Client: What are we starting from, and how does it sit?

Consultant: The target is a Crp/Fnr family transcriptional regulator from Polaribacter: MKAVFKIIESFGPLPANSKKDLVSLISKKTLKKKDTFSRAGEIPEYIYILESGIARSYYTDEKGKEYIRNFFTPIRAVGALGALILDKPSRFSYDCLTDCTIYCINFKEFKKLTKRDPLISNLYVKVLEVVFLELESKVYNLSVLNATQRYIKLKKRIPDIENKIPLYHIASYLNITPVQLSRIRKEMYSK

The starting design is an 83-residue minibinder: NDKSKRFRKLLKKLLELFKRLAKILKKAKDNDDGKKFKKYLAKEFEKQIEKAEKAIKKGDDDDDDDLEELFEKYLALFIKILN

This is the structural model for those sequences.
Amino acid sequence: MKAVFKIIESFGPLPANSKKDLVSLISKKTLKKKDTFSRAGEIPEYIYILESGIARSYYTDEKGKEYIRNFFTPIRAVGALGALILDKPSRFSYDCLTDCTIYCINFKEFKKLTKRDPLISNLYVKVLEVVFLELESKVYNLSVLNATQRYIKLKKRIPDIENKIPLYHIASYLNITPVQLSRIRKEMYSK
Amino acid sequence: NDKSKRFRKLLKKLLELFKRLAKILKKAKDNDDGKKFKKYLAKEFEKQIEKAEKAIKKGDDDDDDDLEELFEKYLALFIKILN
């Protein structure tokens, strides 16, 4: 539970009663490598907090090819927030690249709390603002960064990523081929 | 009204972000790595931009909850595409 409170309190102080109400919605779950915890085509029910392990999000095209959208490392919130808010099927699947521990927060019950507790409502608004800023940064980076710069940025975000995540997954995330990634790595490490 | 001004500003910023993303998606190359889907998404974003601009112009100054819900809905659409 320390991990959950670290995230919640990063958005500002919350009184004990509001914390108690939030905690009542949270359950812990252990997952094995390759376990899926949110599946494309289904209407999601939960937001997750990743406490340990590594997870990814991806979509699959009509031919079965997977395209990685993001990697997640502890400690952070994970989930199909857009699909949760819209009450629509998720476009993306979320699965474990390692054994993982996660906390599950029922989103509809969380939204009920925002309706009756102004401090939890304010917390939710701050979460939405952070999500907007992250999306703004992502769109900007797609506009101005090349593949090498995106790889460098990813390595800073996930130290030692090459020992944690297969190179072909990293290439998929960067939207380049494994050959292109191999060339980038050769140029970076041969000096 | 401060809330209403805040969410109106955020909605306008979100619309600019939709426009930028639509341009990026339209520039998808001819290699079959999701090009058809990206162009479909760009058209869907353009439709949502038109609806959002209409909703912002129609907005009621006394109804902060409507603007907050509008921001939440369009942010969710954007998130659904990217995450």

Structures and binding effects here are all computed from a model of the interface, not measured. The binder's helices 1 and 3 lie against a largely hydrophobic target surface including L128, F132, L135 and V139. Helix 3 also covers target G82, I85 and L86.

Client: Binder R20, in helix 1, touches target V139, and L82, in helix 3, touches target L135. How would affinity compare with R20L/L82Y?

Consultant: It is predicted to be higher, so this mutant becomes the running best. L20 contacts target V139 and Y140, while Y82 lies against target R69 and K138, with a backbone hydrogen bond to R69. Leucine plausibly suits the nonpolar patch and tyrosine the long basic side chains, but their contributions can't be separated.

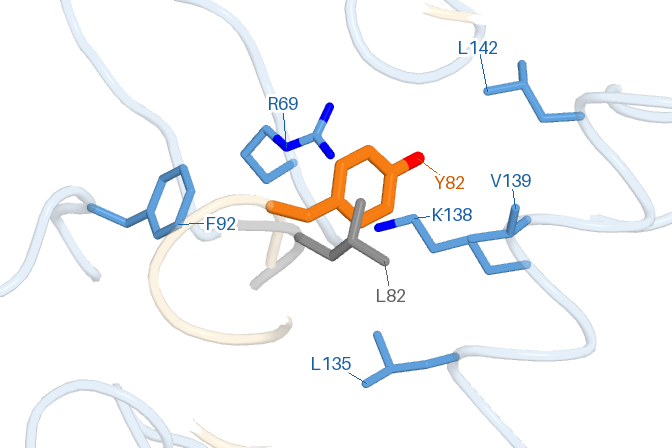
L82Y near target R69 and K138, with the old side chain gray, the new one orange and target residues blue. Here and below, any dashes link polar atoms that lie close in one sampled model; a bond that most other predictions lack is treated as absent in the text.

Client: Characterise D33I/K80E/Y82A. Loop residue D33 pairs with target K63, K80 in helix 3 touches target G82, L86 and K88, and Y82 rests on R69 and K138.

Consultant: Predicted binding is impaired. I33 moves to target Y67, E80 hydrogen-bonds to the target's A83 backbone, and A82 has only a backbone bond to K138. Losing a salt bridge and the ring's packing probably outweighs those gains.

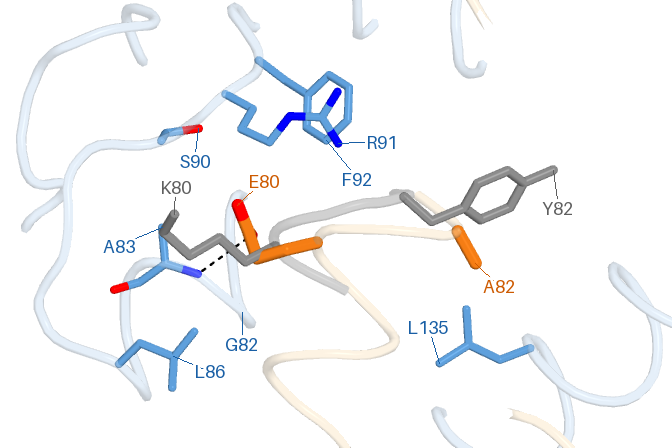
K80E and Y82A beside target G82, A83, R91 and L135.

Client: Would Y82L/N83Q disrupt binding? Besides Y82, it replaces the terminal N83, which touches target L135 and hydrogen-bonds to K138.

Consultant: Yes, severely, in the prediction. L82 returns to target L135 and Q83 only grazes its neighbours. The binder's tail loses its hydrogen bonds to R69 and K138, which may explain the drop.

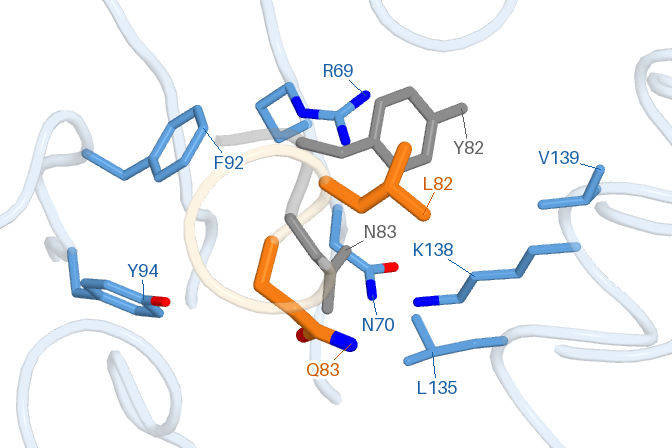
Y82L and N83Q near target R69, L135 and K138.

Client: In helix 3, F71 contacts target L128 and F132, and I79 contacts target L81, G82, V131 and L135. Would switching to F71R/I79E improve our hit?

Consultant: No, it is a large predicted setback, and the model cannot place the binder reliably. Both substitutions put charge against nonpolar surface, where shedding water is likely costly.

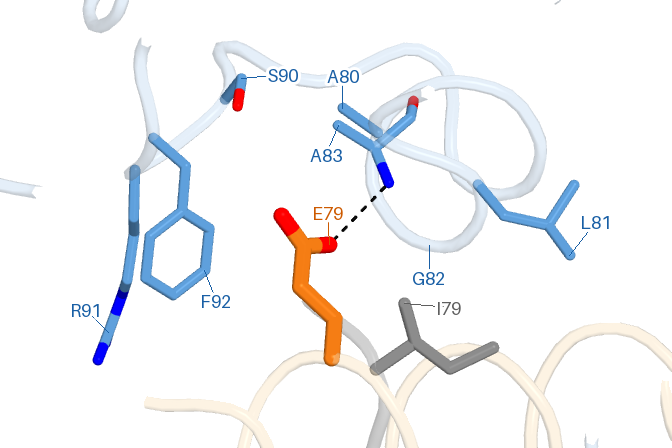
I79E with target L81, G82 and R91.

Client: Tighter or looser after I24N/A76G/I81V? Helix 1's I24 touches target L142 and S143. In helix 3, A76 sits on target G82, I85 and L86, and I81 skims target R91 and F92.

Consultant: Much looser, as modelled. N24 and G76 hardly reach their partners, and V81 stays marginal. Lost hydrophobic contact is a likely cause, and glycine may also destabilise the helix.

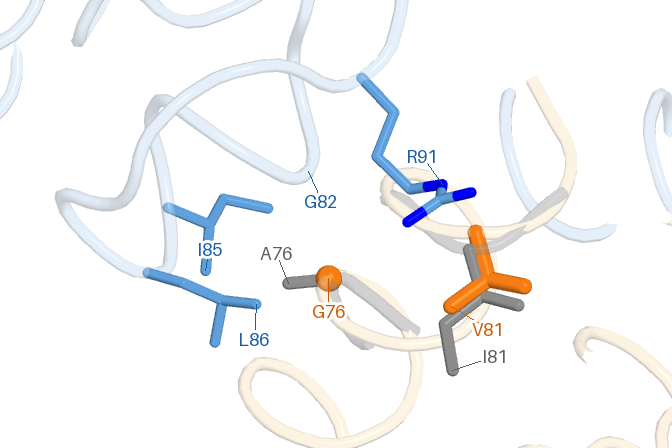
A76G and I81V by target G82, I85, L86 and R91.

Client: Imagine the running best with F71L/K80S, shrinking the residues on target L128 and F132 and on target G82, L86 and K88. How does affinity compare?

Consultant: Predicted affinity is lower. L71 makes no lasting contact. S80 keeps target G82 and gains a backbone bond to R91, but loses L86 and K88. Both positions may need more reach.

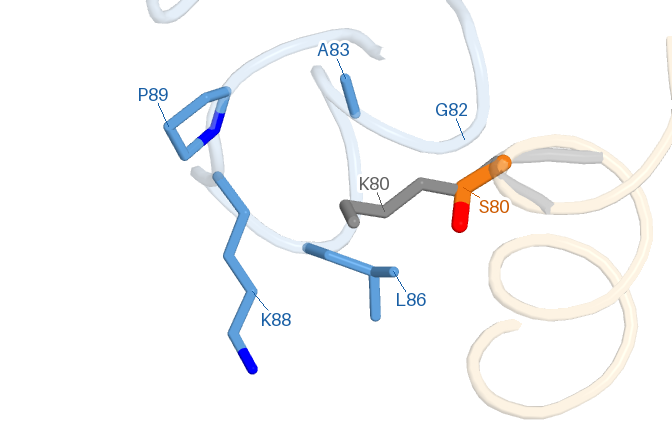
K80S near target G82, L86 and K88.

Client: What is the outcome of L17G/F71K/N83H? Helix 1's L17 lies on target L135, E136 and V139, F71 on L128 and F132, and N83 on L135 and K138.

Consultant: Predicted binding is badly impaired, with no dependable pose. Removing hydrophobic side chains from both contact helices seems the likely reason, though N83H could contribute.

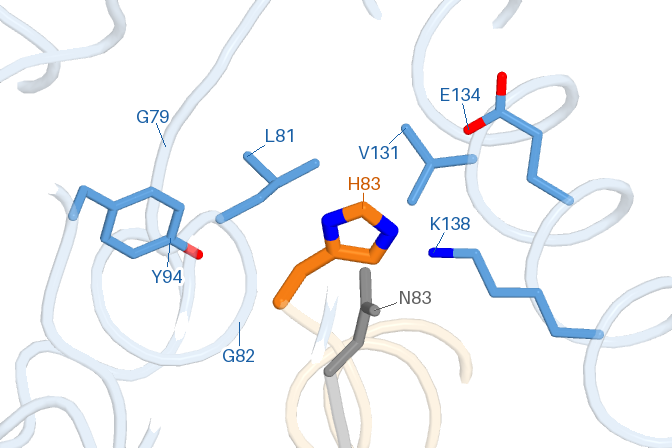
N83H with target Y94, E134 and K138.

Client: K13, in helix 1, touches target F132, and L77, in helix 3, touches target L86. Would K13R/L77I disrupt binding?

Consultant: No, it is predicted to enhance binding, and becomes the running best. Both contacts persist, and R13 adds a salt bridge to target E136, perhaps thanks to arginine's longer reach. Binder E44 also pairs with target R91, so the gain may have several sources.

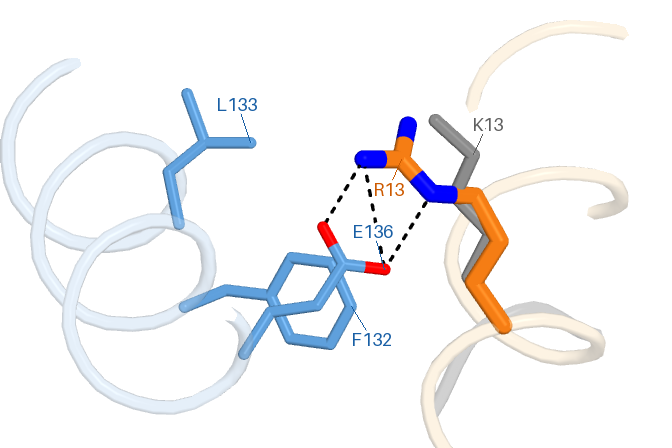
K13R beside target F132, L133 and E136.

Client: Would L14F/D32N/I79M be an improvement? Helix 1's L14 touches target F132, loop residue D32 brushes target N175, and I79 nestles among target L81, G82, V131 and L135.

Consultant: No, a large setback is predicted. F14 still meets F132, N32 has no stable partner, and M79 loses G82 and L135. Flexible methionine may fill that hollow less well than branched isoleucine, though the added bulk at binder position 14 could also matter.

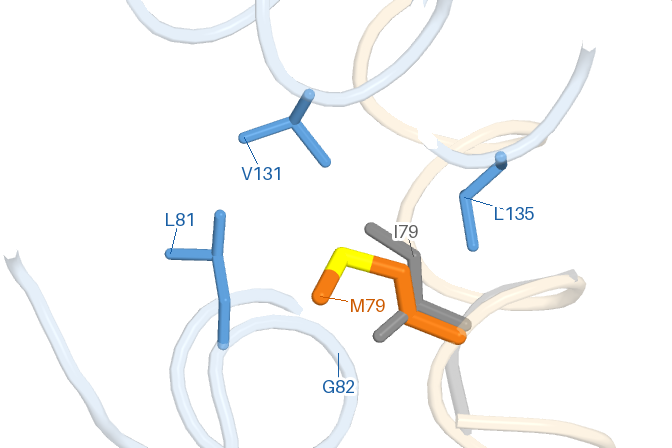
I79M among target L81, G82, V131 and L135.

Client: Tighter or looser with D2K/R6F/F37Y? In helix 1, D2 has no regular partner and R6 pairs with target E129. Helix 2's F37 touches target Y59 and R91.

Consultant: Neither, really, by prediction, so the running best stays. K2 remains free, F6 lies against E129, and Y37 keeps Y59. The lost salt bridge may be dispensable, or offset by the other changes.

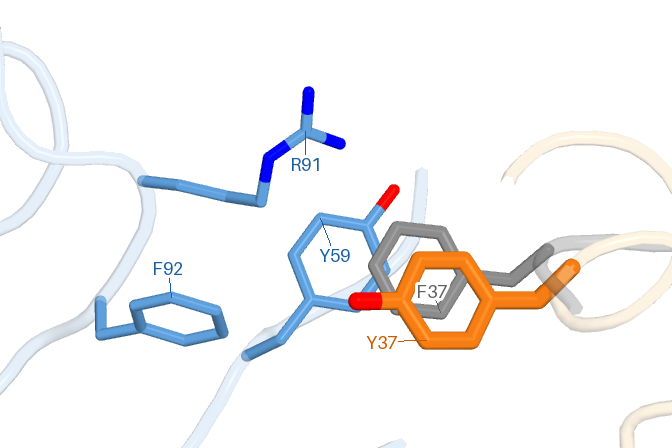
F37Y near target Y59, R91 and F92.

Client: How would affinity compare after L17V/G34E/F37R? L17 touches target L135, E136 and V139, loop residue G34 grazes target Y67, and F37 contacts Y59 and R91.

Consultant: Higher affinity is predicted, making this the running best. V17 contacts target F132, E136 and V139. E34 packs against Y59 and Y67, hydrogen-bonds to Y59 and forms a salt bridge with R69. That network plausibly drives the gain, despite R37 sitting on Y59 near the like-charged R69, but no mutant isolates it.

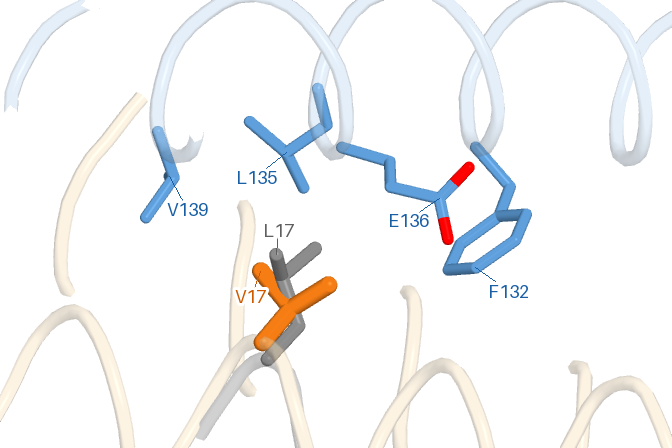
L17V against target F132, L135, E136 and V139.

Client: Characterise D33I/K80E. D33 now pairs with target K65, and K80 touches target G82, L86 and K88, close to the positive R91.

Consultant: Modelled binding is impaired. E80 makes hydrogen bonds at target A83 and R91 but leaves L86 and K88, and I33 loses the salt bridge. Binder E44 and Y82 also lose polar links. Relieving charge repulsion apparently isn't enough, and this pair hurts even with Y82 retained.

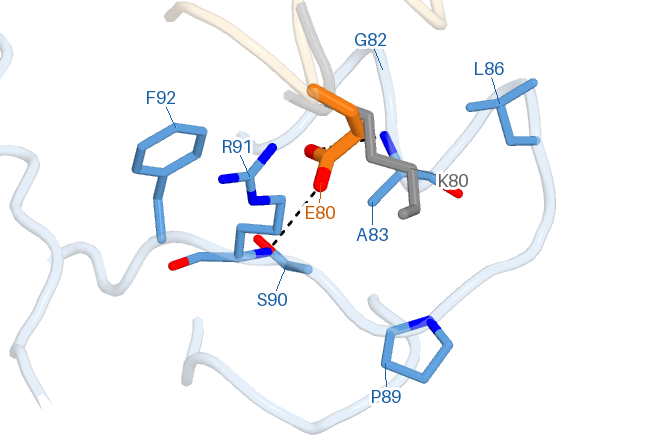
K80E near target G82, A83, L86 and R91.

Client: Would E68Q/Y82A disrupt binding? Helix 3's E68 only skims target V125, while Y82 packs against and hydrogen-bonds to target R69.

Consultant: Yes, the predicted disruption is large. Q68 stays peripheral and A82 has no persistent contact, so the missing ring is the likelier cause.

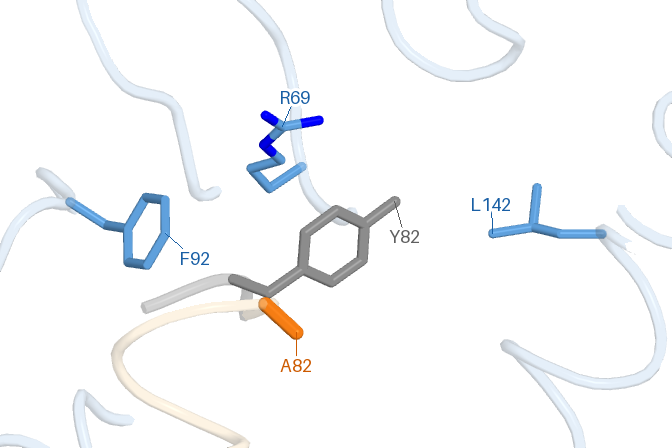
Y82A with target R69, F92 and L142.

Client: Would D62Y/Y82A improve our hit? Loop residue D62 has no consistent target contact, and Y82 again starts on target R69.

Consultant: No, it is a major predicted setback. Y62 finds no partner, A82 scarcely reaches target L135 and K138, and the binder shifts, losing contacts with target Y59, Y67 and L142. This suggests the tyrosine at binder position 82 helps hold the pose.

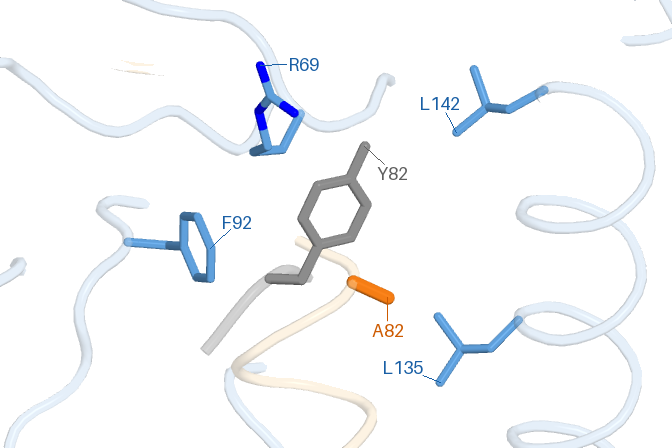
Y82A near target R69, L135 and L142.

Client: Tighter or looser after I24V/E68Q? I24 touches target L142 and S143, and E68 brushes target V125.

Consultant: Neither, in the model, so the running best stays. V24 keeps both contacts, suggesting a smaller hydrophobe suffices, and Q68 remains marginal. That also points to Y82A as the costly half of E68Q/Y82A.

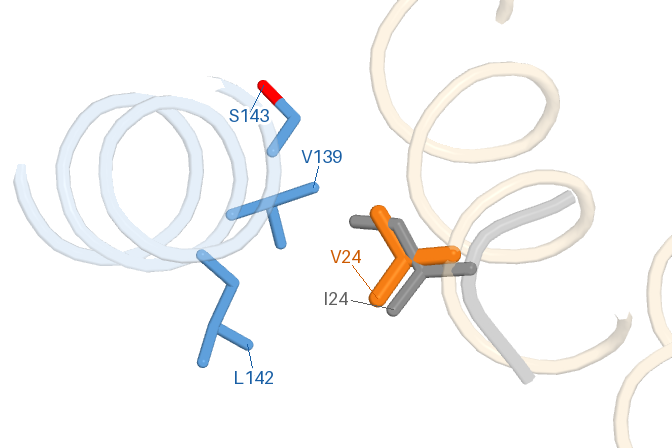
I24V beside target V139, L142 and S143.

Client: Which design is best overall?

Consultant: The one carrying K13R/L17V/R20L/G34E/F37R/L77I/L82Y. It has a confidently modelled interface and is predicted to bind far better than the start: NDKSKRFRKLLKRLLEVFKLLAKILKKAKDNDDEKKRKKYLAKEFEKQIEKAEKAIKKGDDDDDDDLEELFEKYLAIFIKIYN

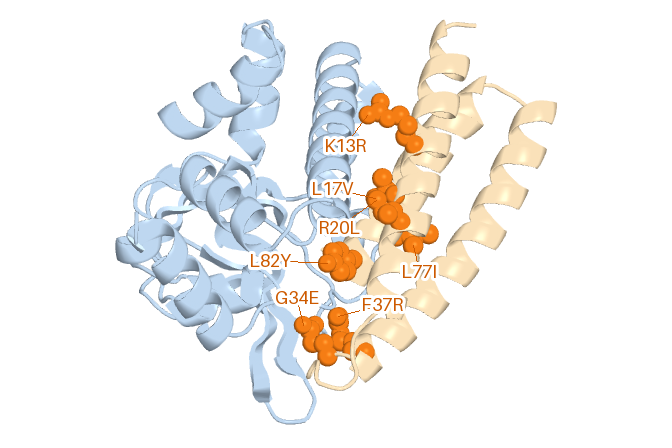
The final complex, with the target pale blue, the binder pale orange and side chains that differ from the start as orange spheres.

Client: So what does this target want from a binder?

Consultant: The predictions favor hydrophobic coverage of the target from L128 to L142, using binder F71, L75, F78 and I79 in helix 3 and nonpolar residues at 14, 17, 20 and 24 in helix 1. Binder A76 and K80 cover the patch around target G82 and L86, and Y82 suits target R69.

Around the rim, they favor complementary polar groups: binder R13 for target E136, D33 for K65, E34 for Y59 and R69, and N83 for K138.

They disfavor charge at binder 71 and 79, glycine at 17 and 76, and replacing F71, I79, K80 or Y82. Since substitutions always come in groups, these preferences are inferences, best supported for Y82.